The target is a DUF3168 domain-containing protein from Eubacteriales, or possibly one domain of it.

Target sequence: MVNRMNDLLELILKELKKIHKRVYYEDAEDEAIFPYIIFYISVGTNTEERHDDTLVIEVWDENQDTTKLEDIVDEIEKHFDYECFNTDKLSTVAYKESRSRSEKEKKEDLSCREIRFELQTYYC

Starting binder sequence: QSKIEILRDQLALVQDEDAAKSLLHTLIAERARGLHSPEMLALIDQAAALYKMYKFEREARERAGNGNGKGKKKKNN

Here is the predicted structure of the unmutated complex.
């Protein structure tokens, strides 16, 4: 399944970069340029025809004013929820599962928001 | 009649959110099985737009449904 998941990850990265330029898979680089987006996929159930996975997106900012952070999450929600994405290798439909404040905040003025989507993916 | 014509006719008959969702996933599955054409992508886009429209209408109805009442807890999608 390596090629199939990489195709999905590539799509998600491309779509997130339409919203914000600093997007990282799983971990940010040592650069601490805020705000940035982290995403990863938690593999769920699969059938022969359809793969159901959870897309987890975290938006991080270091700022007392969280307006920019919330605007980015709003754009992510609008971009993905109930939307279908197609490539030559797959189609996926995204459904919002949740949106929350993350408990990963460790510093004064460091904020994180989490949004989760179920991805229902059909590979060609 | 071609399979694409049959699917197009089915799209014209969609009347609710469940039907839109079912047809969207049917179209996607048929494309994945081998129906790789611009016409299929157009039908998929149309079904997706219908599904989103019905979802939006349902959510609006739920916000207005009991006048003053709102859901106390949110459900997962």
């Amino acid at each position: 399944m390596v090629n199939r998941m990489n195709d999905l990850l590539e799509l998600i990265l491309k779509e997130l970069k339409k919203i914000h330029k600093r997007v990282y898979y799983e971990d940010a680089e040592d650069e601490a340029i805020f705000p940035y987006i982290i995403f990863y996929i938690s593999v769920g159930t699969n059938t022969e025809e359809r793969h159901d996975d959870t897309l987890v997106i975290e938006v991080w900012d270091e700022n007392q004013d969280t307006t920019k952070l919330e605007d980015i999450v709003d754009e992510i929600e609008k971009h993905f929820d109930y939307e279908c994405f197609n490539t030559d290798k797959l189609s996926t439909v995204a459904y919002k599962e949740s949106r929350s404040r993350s408990e990963k905040e460790k510093k004064e003025d460091l904020s994180c928001r989490e949004i989760r989507f179920e991805l229902q993916t059909y590979y060609c | 009649q071609s399979k694409i014509e049959i699917l197009r006719d089915q799209l014209a008959l969609v009347q609710d959110e469940d039907a839109a969702k079912s047809l969207l996933h049917t179209l996607i599955a048929e494309r994945a099985r081998g129906l790789h054409s611009p016409e299929m992508l157009a039908l998929i886009d149309q079904a997706a737009a219908l599904y989103k429209m019905y979802k939006f209408e349902r959510e609006a109805r739920e916000r207005a449904g009991n006048g003053n009442g709102k859901g106390k807890k949110k459900k997962n999608n």

Every structure and every binding outcome discussed here is a computational prediction, not a measurement.

The first step is K52->E, in the binder's third helix. This substitution is predicted to hurt binding badly. In the starting design, our template, K52 forms a salt bridge with E83 on a strand of the target. With glutamate in its place, the binder can no longer be positioned reliably. The likely reason is electrostatic: reversing the charge removes an attraction and brings a carboxylate toward a patch made acidic by the target's E83 and D81. We keep K52.

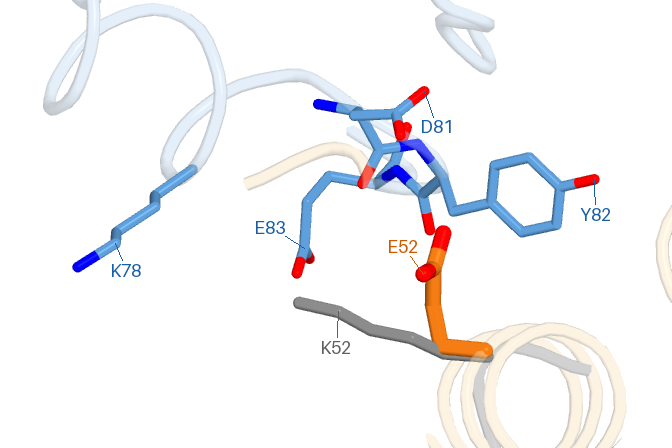
K52->E, with the variant laid onto the earlier design's pose beside target K78, D81, Y82 and E83, showing the old side chain in gray, the new one in orange and target residues in blue. In every panel, a dashed line is a polar contact in that particular model; a bond that most other predictions lack is treated as absent in the text.

Next comes L41->K, in the same helix. Of the two, template and variant, the template is by far the better predicted binder. Leucine rests against the target's N86, whereas lysine finds no lasting partner. The binder's D45 picks up a hydrogen bond to N86, but its I28 loses touch with target C84. A compact nonpolar side chain probably sits more easily here than a flexible, charged one that prefers water. The leucine stays.

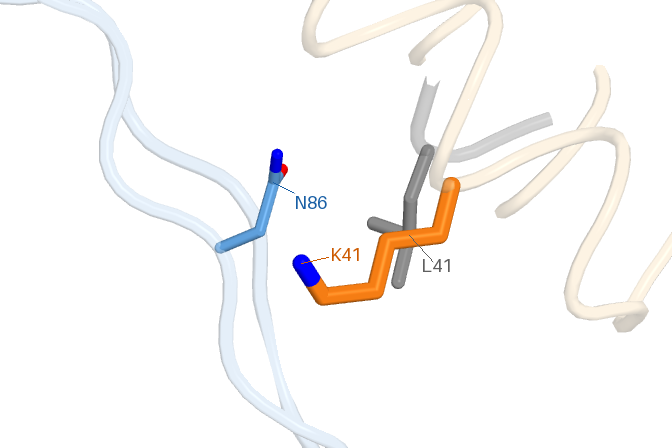
L41->K, shown with target N86.

Still in the third helix, we turn to F56->N. The binder with this substitution is predicted to outbind the template. Neither phenylalanine nor asparagine keeps up any contact with the target, so the contacts do not explain the gain. Replacing an aromatic ring with a small polar group might affect the binder's own structure, but that is conjecture. The variant becomes the template.

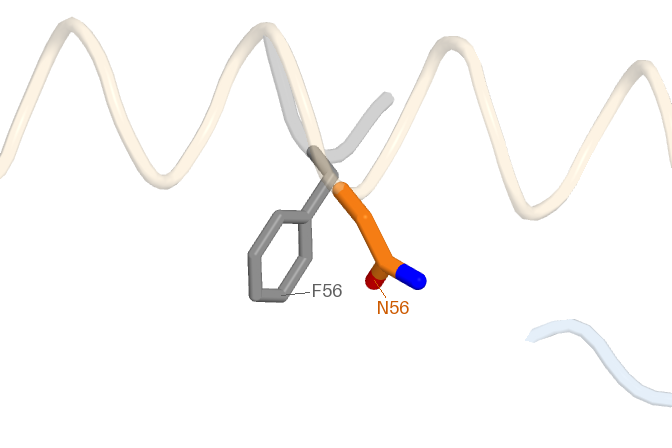
F56->N, with no target residue close enough to be drawn.

G71->A falls in the loop near the binder's C-terminus, and in the prediction it seems not to matter for binding. Alanine adds a methyl group and narrows the backbone's freedom, but neither residue engages the target. The template keeps its glycine.

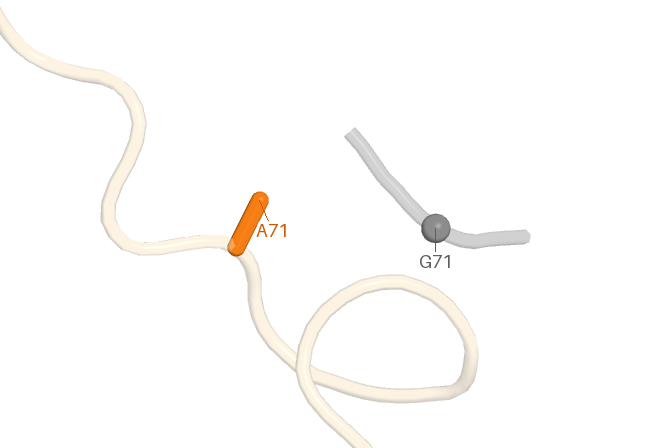
G71->A, with the old binder laid onto the new pose and no target residue near enough to show.

With I28->M we move to the second helix. Here the better predicted binder is the variant. Isoleucine lies against the target's C84, S91 and Y122, all on strands. Methionine retains S91 and Y122 and reaches V93 in place of C84. It is still hydrophobic, but longer and unbranched, which may let it follow this surface more closely.

The neighbors adjust too. The binder's R31 gains a hydrogen bond to the backbone of target L90 and a contact with C124, while its H25 hydrogen bonds to target Q120 and leaves V93. Binder R58 gives up its hydrogen bond to target Y82. The benefit may therefore come from this wider resettling as well as from the methionine itself. M28 is carried forward.

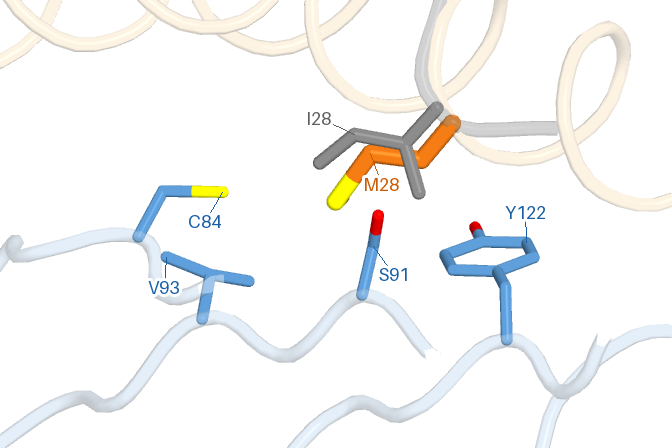
I28->M among target C84, S91, V93 and Y122.

One helical turn earlier, the next step makes L24->N. This binder is predicted to fall far short of the template. L24 only grazes the target's C84 and V93, yet with asparagine there the modelled complex has no dependable arrangement. Such light contact hardly accounts for so large a loss. Leucine may also support the binder's fold or shelter the nonpolar patch around its M28, and a polar amide that is less at home in helices would do both poorly. L24 is retained.

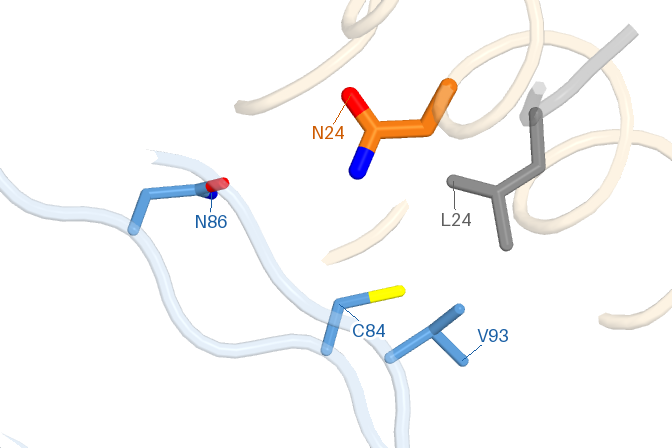
L24->N near target C84, N86 and V93.

We return to the third helix for L41->F, which is predicted to hurt binding. Phenylalanine preserves leucine's contact with the target's N86 and extends to T87, and binder R58 recovers its hydrogen bond to target Y82. Notice that added contacts do not guarantee a better design, and here they leave the loss unexplained. Taken with the lysine variant, the result suggests that leucine's size and shape matter along with its nonpolar character. The template is unchanged.

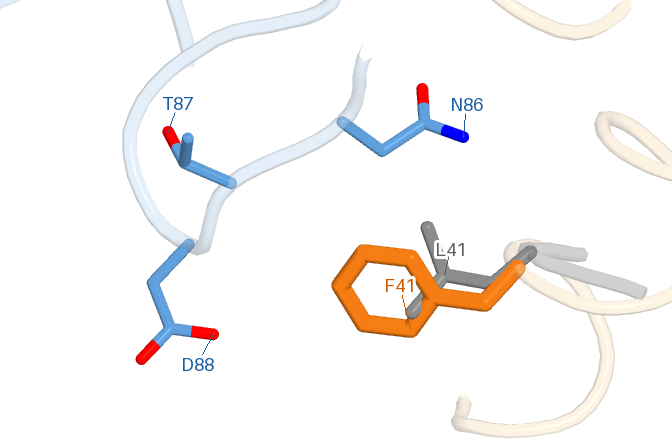
L41->F beside target N86, T87 and D88.

Now consider R31->V in the second helix. Between this variant and the template, the prediction strongly favors the template. Arginine hydrogen bonds to the target's S91 and to the backbone of T87 and L90, and it also lies against C124. Valine merely brushes S91 and C124, and farther off, binder K52 loses its close packing with target E83. Arginine's long arm ends in a guanidinium group well suited to donating hydrogen bonds to backbone carbonyls. Valine has neither the reach nor the donors, which probably explains the loss. We keep R31.

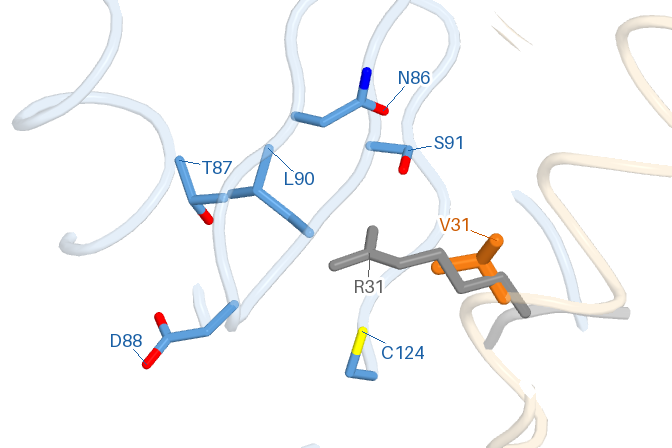
R31->V with target N86, T87, D88, L90, S91 and C124.

The following step, in the same helix, is A29->L. The resulting binder is predicted to match the template. Alanine touches the target's Y122, and leucine keeps that contact while adding one with E49, in a target loop. There appears to be room for the larger side chain, but little to gain from setting nonpolar bulk beside a charged residue. The substitution is not adopted.

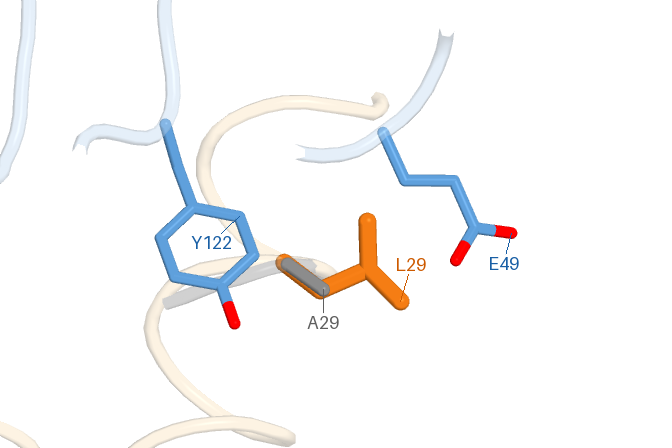
A29->L next to target E49 and Y122.

A32->Y lies one turn farther along, and it seems to hurt predicted binding severely. This alanine also rests against the target's Y122. Tyrosine contacts both Y122 and E49 and forms a hydrogen bond to the backbone of target E48. On paper these are gains, so the contacts alone do not give the reason. One possibility is that the small alanine lets the helix sit close to the target, whereas a large ring disturbs that fit. A32 stays.

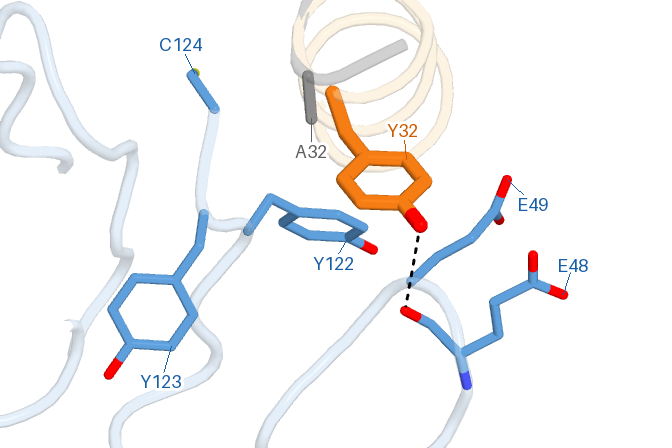
A32->Y amid target E48, E49, Y122, Y123 and C124.

Near the start of the second helix comes E17->L. Of the two designs, the template is expected to bind better. Glutamate makes only glancing contact with the target's Y82, and leucine makes no persistent contact at all. A new hydrogen bond from binder Y51 to target Y95 does not rescue the variant. The contacts say little here, though a position at the edge of the interface may be better served by a charged residue than by an exposed hydrophobic one. E17 remains.

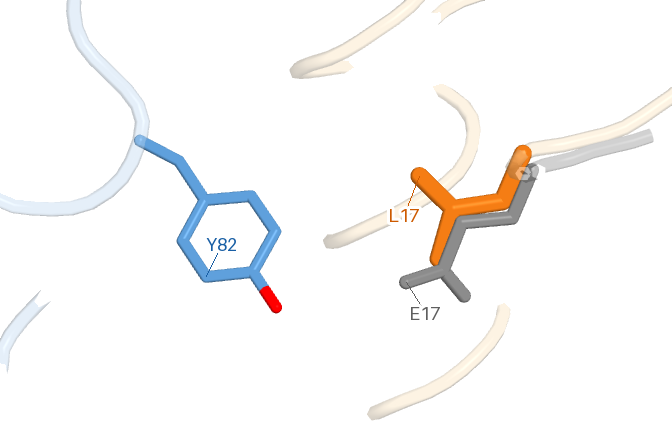
E17->L, shown with target Y82.

Back in the third helix, we take Y51->L. The binder with leucine is predicted to outperform the template. Tyrosine contacts the target's Y82 and Y95, while leucine holds on to Y82 alone. Meanwhile binder K21 settles against target Y95, and binder K52 gains a hydrogen bond to the backbone of target D81. The smaller side chain plausibly keeps the useful nonpolar contact while letting its neighbors fit more closely. The shift also brings binder E59 near target D81, a pairing of like charges, but the balance is favorable and L51 joins the template.

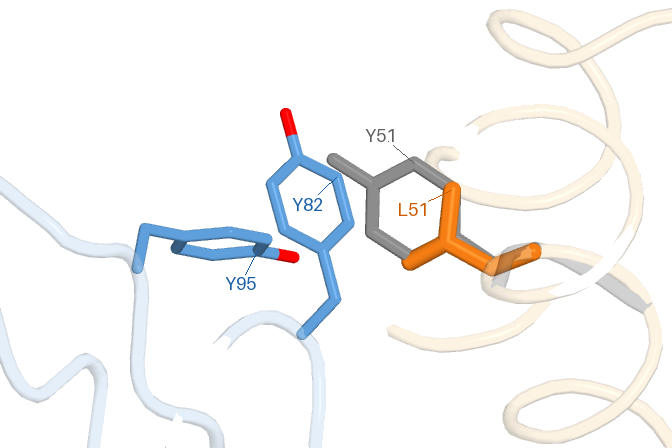
Y51->L beside target Y82 and Y95.

K70->P, in the C-terminal loop, appears to make no difference to predicted binding. Proline removes a positive charge and stiffens the backbone, but neither residue has a lasting contact with the target. Elsewhere, binder A29 now touches target E49 and binder L51 touches target Y95, to no evident benefit. The template keeps K70.

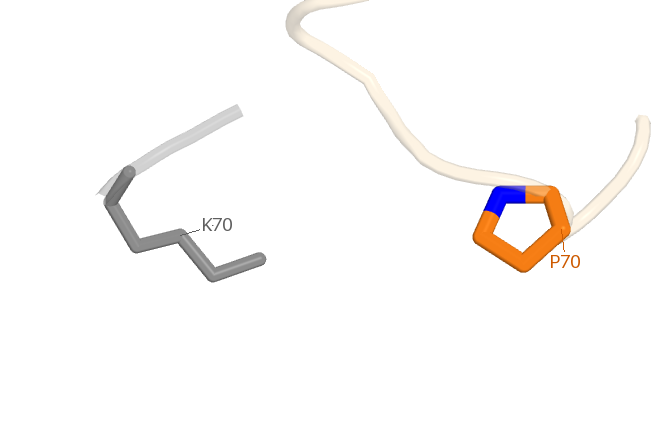
K70->P, with the old binder laid onto the new pose and no target residue within drawing range.

Next is Q46->E in the third helix. Neither variant nor template comes out as the better predicted binder. This position makes no sustained contact with the target as either an amide or a carboxylate. Compare K52->E: the effect of introducing a negative charge seems to depend on what it faces. Q46 stays.

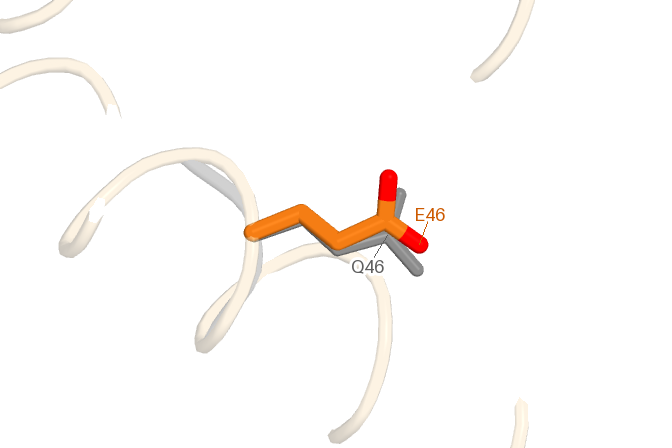
Q46->E, with no target residue near enough to appear.

We revisit the second helix with A29->G. This binder is predicted to do about as well as the template. Without the methyl group, contact with the target's Y122 becomes faint, while binder L51 picks up target Y95. Since glycine, alanine and leucine all fare alike, the side chain at position 29 probably contributes little. We keep the alanine.

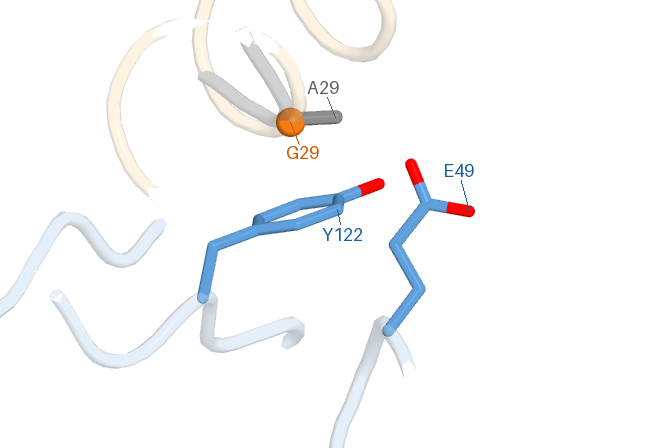
A29->G near target E49 and Y122.

In the same helix, H25->W is predicted to weaken binding. Histidine hydrogen bonds to the target's Y95, Q120 and Y122 and fits snugly against the latter two. Tryptophan loses those bonds and only skims target R50, Q120 and Y122. Its bulky indole has a single ring nitrogen and probably cannot reproduce the geometry of the compact imidazole, which can both donate and accept hydrogen bonds. New interactions of binder E17, L24 and L51, with target Y82, V93 and Y95 respectively, do not make up the difference. H25 is retained.

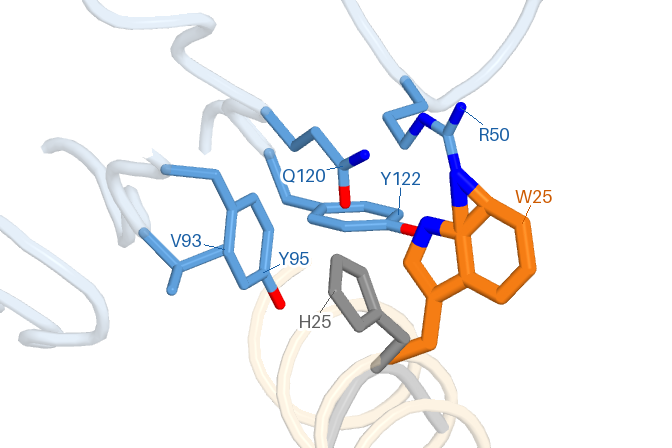
H25->W with target R50, V93, Y95, Q120 and Y122.

The best design overall combines F56->N, I28->M and Y51->L. It is predicted to bind far better than the starting design, and its interface is modelled with confidence.

Final binder sequence: QSKIEILRDQLALVQDEDAAKSLLHTLMAERARGLHSPEMLALIDQAAALLKMYKNEREARERAGNGNGKGKKKKNN

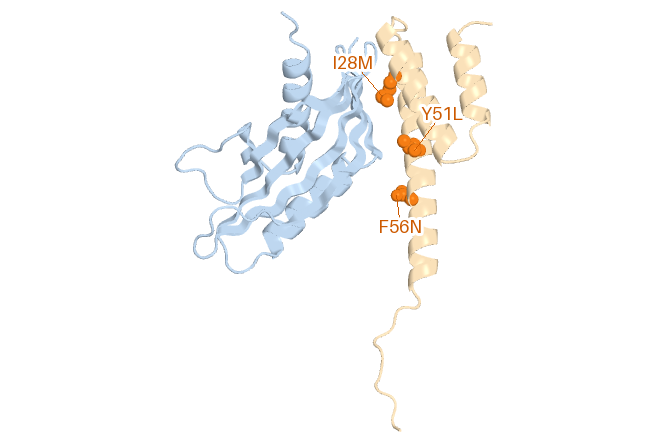
The whole final complex, with the target in pale blue, the binder in pale orange and the side chains that differ from the start as orange spheres.

For this target, the predictions favor a binder that lays two helices across its strands. On the second helix, they favor histidine at 25 for hydrogen bonds to target Y95, Q120 and Y122, and a flexible hydrophobic methionine at 28 over target C84, S91, V93 and Y122. Position 31 needs a long hydrogen bond donor, arginine here, to reach target S91 and the backbone of T87 and L90. Leucine at 24 and a small alanine at 32 are worth preserving, whereas position 29 is tolerant.

On the third helix, the predictions favor leucine at 41 against target N86 and leucine at 51 against target Y82. Positive charge suits the target's acidic patch, where binder K52 pairs with E83 and binder K55 with D81. Asparagine is preferred to phenylalanine at 56, for no reason visible at the interface, and the substitutions tried at 46, 70 and 71 make little difference.

The changes to avoid, on these predictions, are above all negative charge at 52, asparagine at 24, lysine at 41, a short nonpolar residue at 31 and a large ring at 32. Tryptophan at 25, phenylalanine at 41 and leucine at 17 carry smaller but clear predicted costs.